# Designing a minibinder for a DUF4259 protein

The target is a DUF4259 domain-containing protein from Streptomyces.

Target sequence: MGTWGTGPFDSDLAADFVDELEGLNPQQVIDVLERAFQRVTNSGERVDGGDEAEAVAAGALVASTLPGSPIVIDPDDGPREPLPELPASLRASAKLALDRVLQDGSEMATGWVDSADADQWREEVRQILQALEASADH

Starting binder: SELEKRLAEEVLEYLKKEEKYLEDFIKKNPGTKKSRRAKRKLKVVKKIISKLEKLRESKDPKEYVEKNPISGFMNSDPGKKLKLLIELIKQ

Predicted structure:
């Protein structure tokens, strides 16, 4: 499966992950998102690049639901139906997963042919993480 | 080198197969979300193919790659081969 850009939905794995959400009931959506975060957070010294692609996509979806969030999902990238109301615990799980993606041992960080794309990818992940953190007042 | 030539050929063979698959998918599925996604992928695939073909014809592959960066990420065997190829050329 391929990756064609640095954005959170610019890979086959990310796109397939989002497509799998369609038709699920709200609790199933929440469970799928949570498991994507846990696969990354529970990784050892190396994080599988496919798990990272899914967690970054899931993180972007969660971030897009937050009030005032700068994260906007292109209709062609996101699920066709609106996401259900997401619990605060899922936001916490997303923050932990994306923090892990940005640490050493990321398989996806080392897979870019051009280092400028690696830098751009990391910056896009940071922007999602910042959006997840922005309403953590206080 | 012979390794560089083999890597380029293997990556091109994969990309041309992917190009054909994406073109066929778009033709069979007009106006769908998946088809619009496939068009974005196809544009990138065609760009990489074009750059690799020009690289193989280049008298100075290192200079070509420095002036014409090959964008993208492939977390599969072809992507790893492309990354290795570019690294070998830049040595």
């Amino acid at each position: 499966m391929g990756t064609w850009g640095t954005g959170p939905f610019d890979s086959d794995l990310a796109a397939d992950f989002v497509d799998e959400l369609e038709g699920l009931n709200p609790q199933q959506v929440i469970d799928v998102l949570e498991r994507a975060f846990q696969r990354v957070t529970n990784s050892g010294e190396r994080v599988d690049g496919g798990d990272e692609a899914e967690a970054v996509a899931a993180g972007a979806l969660v971030a897009s639901t937050l009030p005032g969030s700068p994260i906007v999902i292109d209709p062609d990238d996101g699920p066709r139906e609106p996401l259900p109301e997401l619990p605060a615990s899922l936001r916490a799980s997303a923050k932990l997963a994306l923090d892990r993606v940005l640490q050493d041992g990321s398989e996806m960080a080392t897979g870019w042919v051009d280092s400028a794309d690696a830098d751009q990818w990391r910056e896009e992940v940071r922007q999602i993480l910042q959006a997840l953190e922005a309403s953590a007042d206080h | 080198s012979e390794l560089e030539k083999r890597l380029a050929e293997e990556v091109l063979e994969y990309l041309k197969k992917e190009e054909k698959y994406l073109e066929d998918f778009i033709k069979k599925n007009p106006g769908t979300k998946k088809s619009r996604r496939a068009k974005r992928k196809l544009k990138v695939v065609k760009k990489i193919i074009s750059k690799l073909e020009k690289l193989r014809e280049s008298k100075d592959p290192k200079e070509y790659v420095e002036k014409n960066p090959i964008s993208g990420f492939m977390n599969s065997d072809p992507g790893k081969k492309l990354k290795l190829l570019i690294e070998l050329i830049k040595q």

All structures and binding outcomes here are computer predictions rather than measurements.

## The helical face

Binder K34 grazes target D19, and binder L82 rests on target V113. Does predicted binding get worse or better with K34H and L82R? Far worse, and no reliable pose emerges, so the starting design remains the baseline. Arginine may suit the nonpolar valine poorly, though either swap could be responsible.

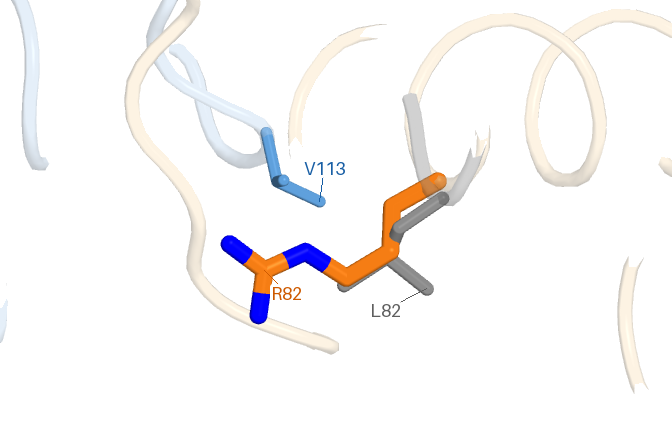
L82R near target V113, overlaid on the baseline pose, with the old side chain gray, the new one orange and the target blue. The close-ups each come from a single predicted structure, whose polar contacts are dashed; the text follows the consensus of the predictions, so the two can differ.

Binder K41 lies against target W4 and forms a salt bridge with target D12, while binder K83 touches target V113. Are K41Q and K83R predicted to strengthen or weaken binding? They are predicted to weaken it greatly, leaving the binder's placement uncertain. One plausible cause is that neutral glutamine cannot keep the salt bridge.

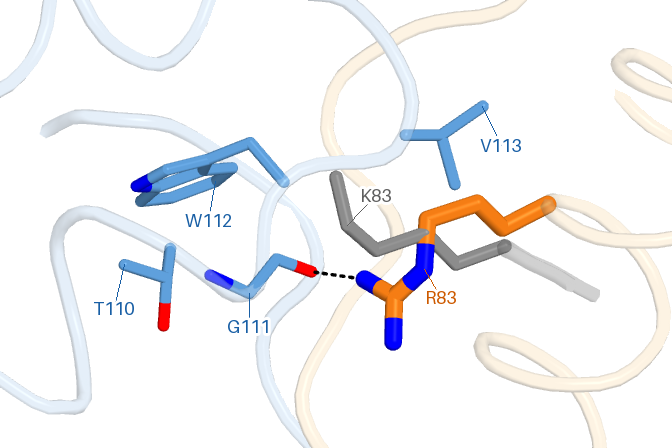
K83R beside target T110, G111, W112 and V113.

Binder V44 contacts target W4 and binder K83 contacts target V113. In the binder's loop, I70 brushes target V113 and D114, and N75 brushes target T3 and L13. Is a mutant with V44K, I70G, N75D and K83R worth pursuing? No, modelled binding is far worse, with no dependable pose. Lysine may spoil a nonpolar contact and glycine may loosen the loop, but their effects cannot be separated.

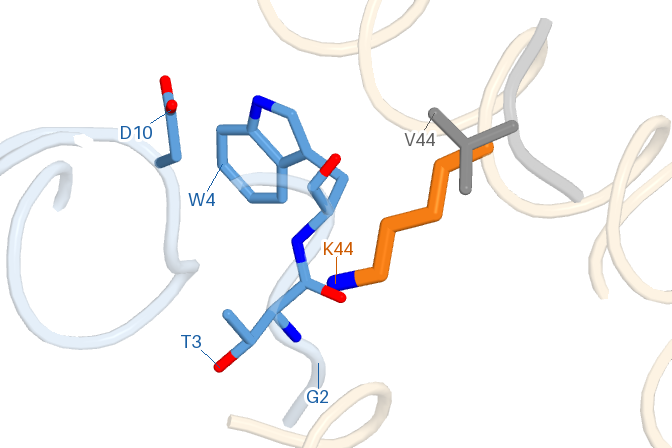
V44K overlaid on the baseline pose, near target G2, T3, W4 and D10.

Binder R37 touches target A15 and pairs with target D19, while binder M74 just reaches target G111. Does binding get worse or better with R37E and M74A? Much worse, the prediction says, and the complex is unresolved. Glutamate probably turns attraction to target D19 into repulsion.

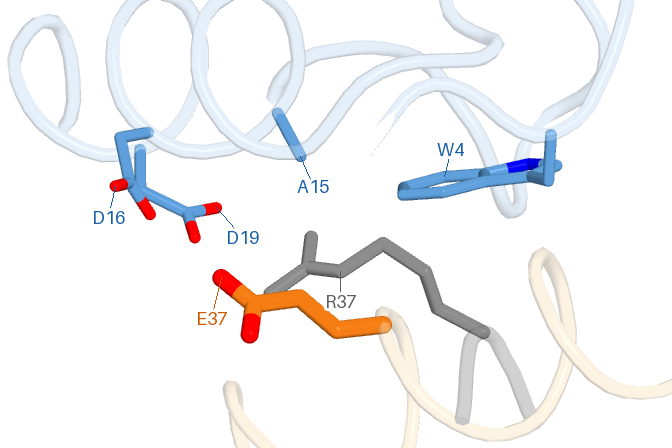
R37E with target W4, A15, D16 and D19.

## The loop and the acidic patch

Binder F73 nestles against target T3, M108, G111 and W112. Its neighbours M74 and N75 make only glancing contacts, and binder E66 makes no lasting one. Should E66R, F73I, M74P and N75I strengthen or weaken binding? They are predicted to weaken it. I73 only skims the target, while P74 takes over target T3, G111 and W112, and I75 meets target M108. These contacts may not make up for the aromatic ring.

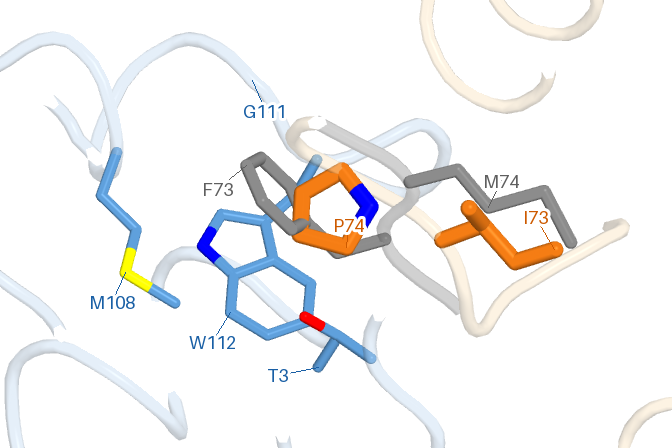
F73I and M74P with target T3, M108, G111 and W112.

Binder S71 lightly touches target D117. Is S71T worth pursuing? Not for binding, which is predicted to stay about the same, so the baseline stands. Threonine sits more fully against target D117, but its extra methyl group apparently adds little.

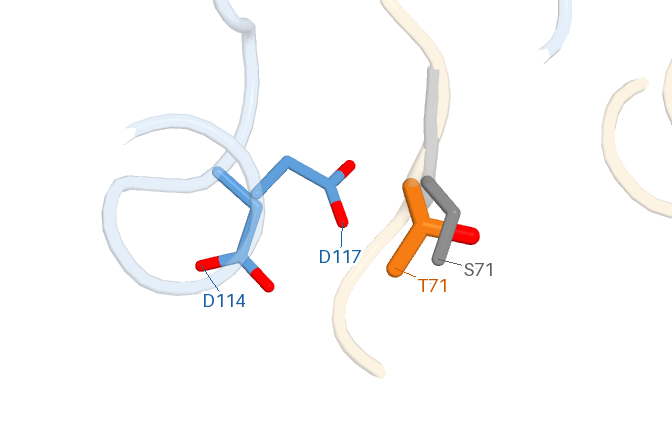
S71T beside target D114 and D117.

Binder K33 pairs with target E22, touches target D76 and hydrogen-bonds to the backbone of target G78. Binder K41 engages target W4 and D12, while binder K34 and S71 graze target D19 and D117, respectively. Does predicted binding get worse or better with K33E, K34E, K41M and S71A? Far worse, with no credible pose. Removing lysines and adding acids probably sets the binder against this negatively charged surface.

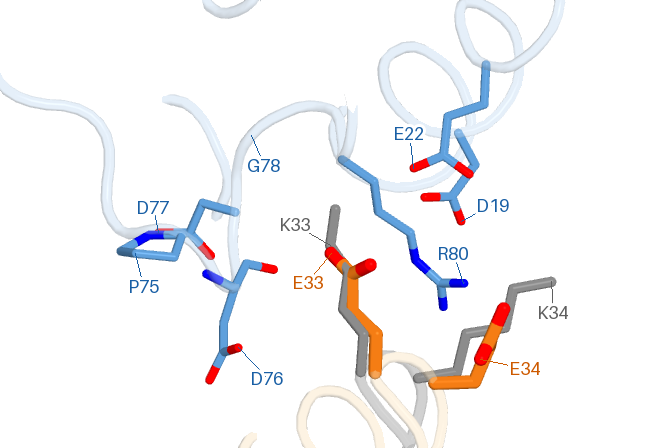
K33E and K34E overlaid on the baseline pose, near target D19, E22, D76 and G78.

The backbone of binder G72 hydrogen-bonds to target V113 and D117, and binder G79 has no regular partner. Are G72L and G79A predicted to strengthen or weaken binding? Predicted binding strengthens, and this mutant becomes the baseline. L72 keeps the bond to target D117 and leans on target G5, while A79 brushes target V113. Binder F73 now makes the backbone bond to target V113, and binder R40 gains a salt bridge with target D74. Replacing the glycines may settle the loop into a closer fit.

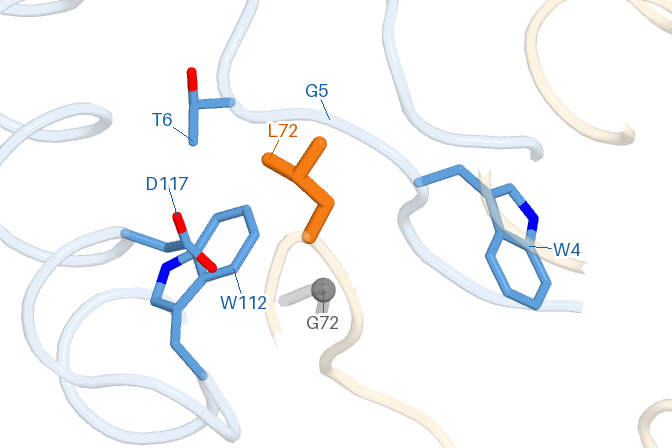
G72L among target W4, G5, T6, W112 and D117.

## The tryptophan site and first helix

Binder V45 sits against target W4. Is V45Y worth pursuing? No, computed binding falls sharply. Tyrosine merely grazes target G2, and binder R37 now touches target W4. Binder L72 loses target G5, and binder E18 loses target M1. The ring is probably too bulky for the space valine fills.

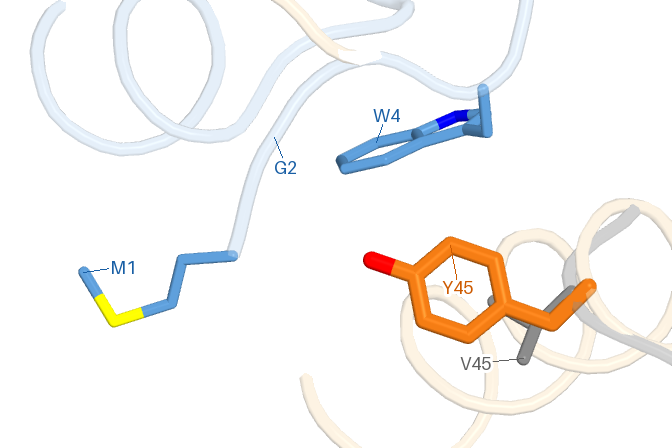
V45Y near target M1, G2 and W4.

Binder E4, in the first helix, has no persistent target contact. Does binding get worse or better with E4K? Better, by prediction, and the swap joins the baseline. Lysine also makes no lasting contact, and binder E18 loses target M1, so contacts do not explain the gain. Long-range attraction to the acidic target might.

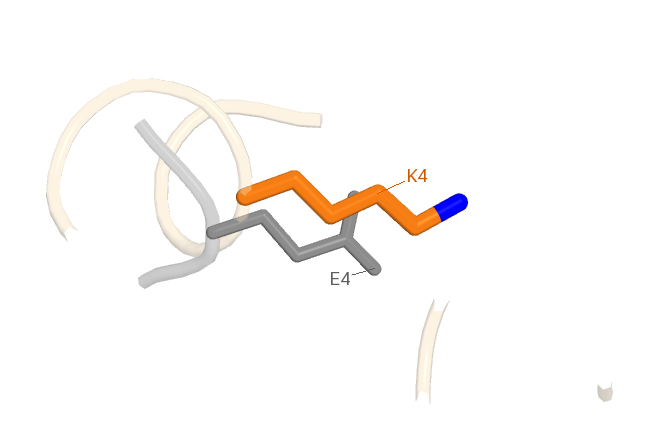
E4K, with no target residue close enough to draw.

## The loop and its flanking helices

In this baseline, binder S71 hydrogen-bonds to target D114, and binder M74 lies against target T3, M108, G111 and W112. Should S71T and M74S strengthen or weaken binding? They are predicted to weaken it severely, leaving no trustworthy pose. The loop, in its present setting, may not tolerate changing both contacts.

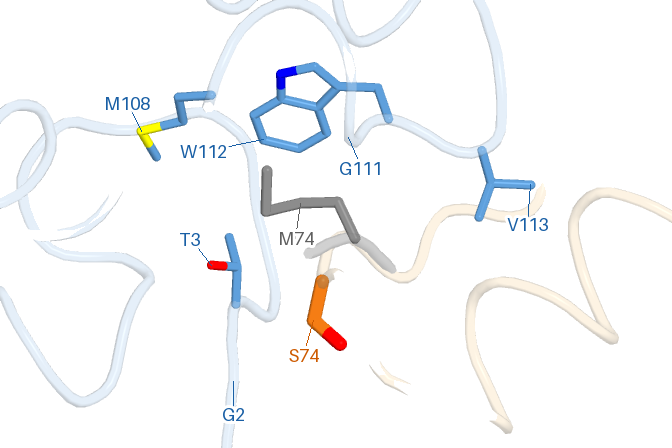
M74S with target T3, M108, G111 and W112.

Binder R36 forms a salt bridge with target D76, and binder L72 touches target G5 and bonds to target D117. Is R36E with L72I worth pursuing? No, expected binding is far worse and the placement is unclear. Glutamate likely repels target D76, and isoleucine's branch near the backbone may strain the loop.

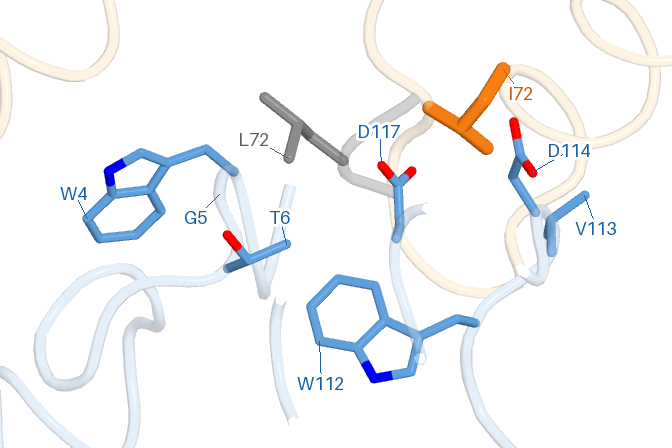
L72I near target W4, G5, V113 and D117.

Binder M74 covers target T3, M108, G111 and W112, while binder A79 skims target V113. Does predicted binding get worse or better with M74F and A79G? Worse. F74 trades target T3 for E107, and G79 still skims target V113. Binder S71 gains a bond to target D117, but binder L72 and N75 lose backbone bonds and binder F73 loses its packing against target V113. The larger ring, the more flexible helix, or both may shift the loop.

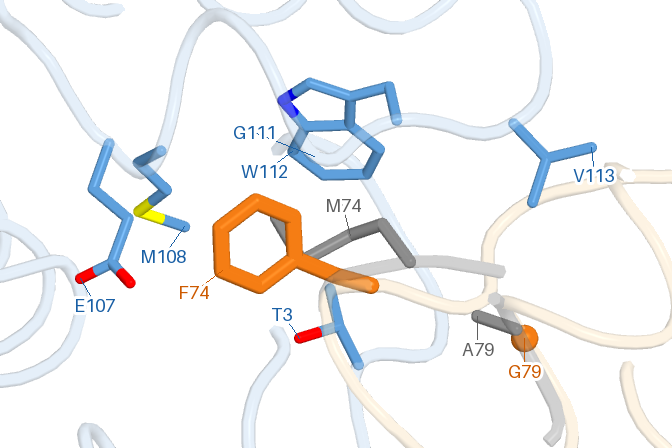
M74F and A79G with target T3, E107, M108, G111, W112 and V113.

Binder M74 still occupies that patch, and binder P78, in the fourth helix, has no sustained target contact. Are M74S and P78G predicted to strengthen or weaken binding? They are predicted to strengthen it greatly, and both enter the baseline. S74 touches target T3 and W112 and hydrogen-bonds to the target backbone at T3, G111 and W112. Binder Y14 and I48 also reach target W4. Since M74S fares badly alongside S71T with proline present, removing the proline may let serine reach these partners, though P78G is never tested alone.

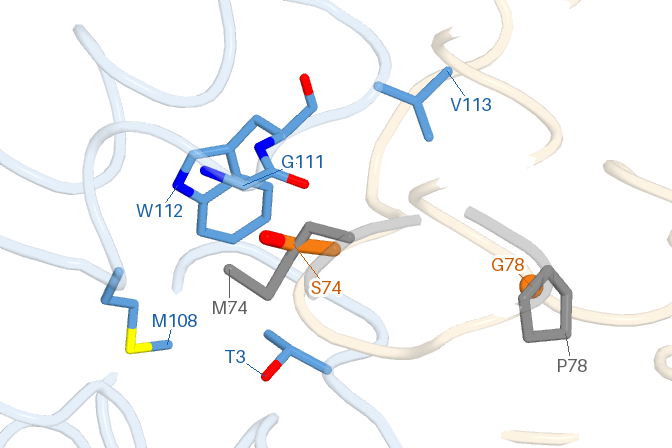
M74S and P78G with target T3, M108, G111, W112 and V113.

Binder S74 now holds those backbone bonds, binder S71 bonds to target D114, binder I70 grazes target V113 and D114, and binder R6 has no stable partner. Is a mutant with R6K, I70V, S71T and S74Y worth pursuing? No, modelled binding drops steeply. K6 and V70 behave like their predecessors, but T71 only brushes target D114 and D117, and Y74 only brushes target G2 and T3. Binder Y14 and L15 leave target W4. Tyrosine probably cannot fit where serine makes its bonds.

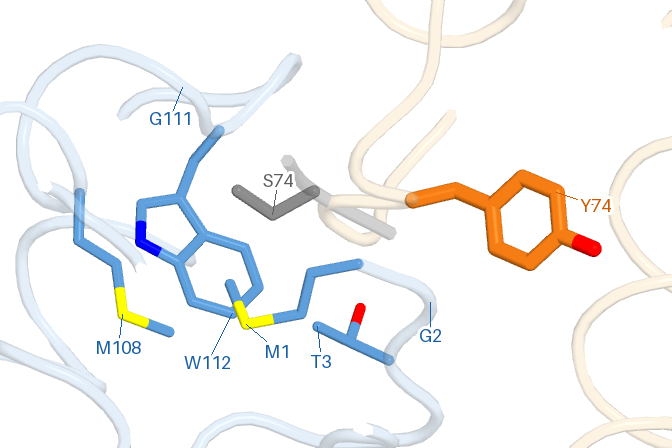
S74Y near target G2, T3, M108, G111 and W112.

Binder K33 engages target E22, D76 and G78, and binder S71 bonds to target D114. Binder N75 loosely borders the target's T3 and G111 region, while binder S35 has no consistent contact. Does predicted binding get worse or better with K33R, S35A, S71T and N75G? Better, and all four are kept. R33 gives up target E22 but bonds to the backbones of target D76 and G78, and touches target R80 despite their like charges. T71 rests on target D114, G75 grazes target M1 and G111, and A35 stays clear. Arginine's backbone bonds may help, but no swap can take sole credit.

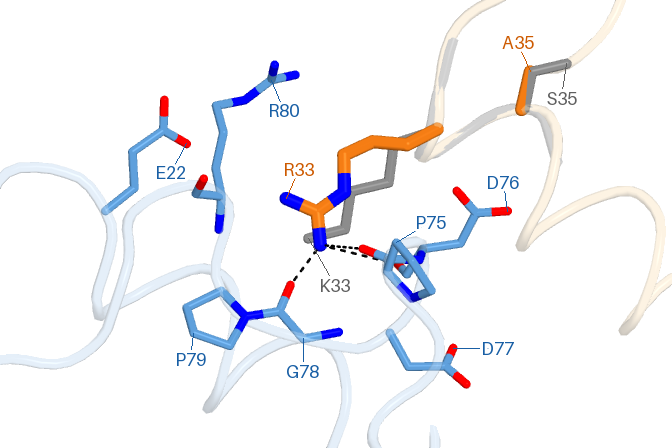
K33R and S35A with target E22, D76, G78 and R80.

## What the target wants

This last mutant is the best design, predicted to bind far better than the start. It carries E4K, K33R, S35A, S71T, G72L, M74S, N75G, P78G and G79A.

Final binder: SELKKRLAEEVLEYLKKEEKYLEDFIKKNPGTRKARRAKRKLKVVKKIISKLEKLRESKDPKEYVEKNPITLFSGSDGAKKLKLLIELIKQ

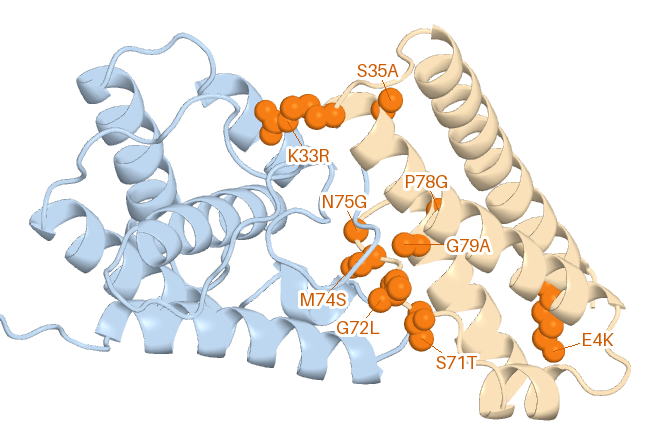
The final complex, with the target pale blue, the binder pale orange and side chains that differ from the start as orange spheres.

The predictions favor a positive face on the binder's second helix, where R33, R36, R37, R40 and K41 meet target D12, D19, D74, D76 and D77. They also favor snug nonpolar packing. Binder Y14, L15, V44, V45, I48 and F73 surround target W4, while binder F73, L82 and K83 cover target V113. In the loop, they favor backbone hydrogen bonds from binder L72 and F73, and a small polar serine at 74 accompanied by glycine at 78.

The predictions disfavor mutants that put acids on the positive face, charges at binder 44 or 82, or aromatic rings at binder 45 or 74. Of these warnings, only the one against tyrosine at 45 rests on a swap tested alone.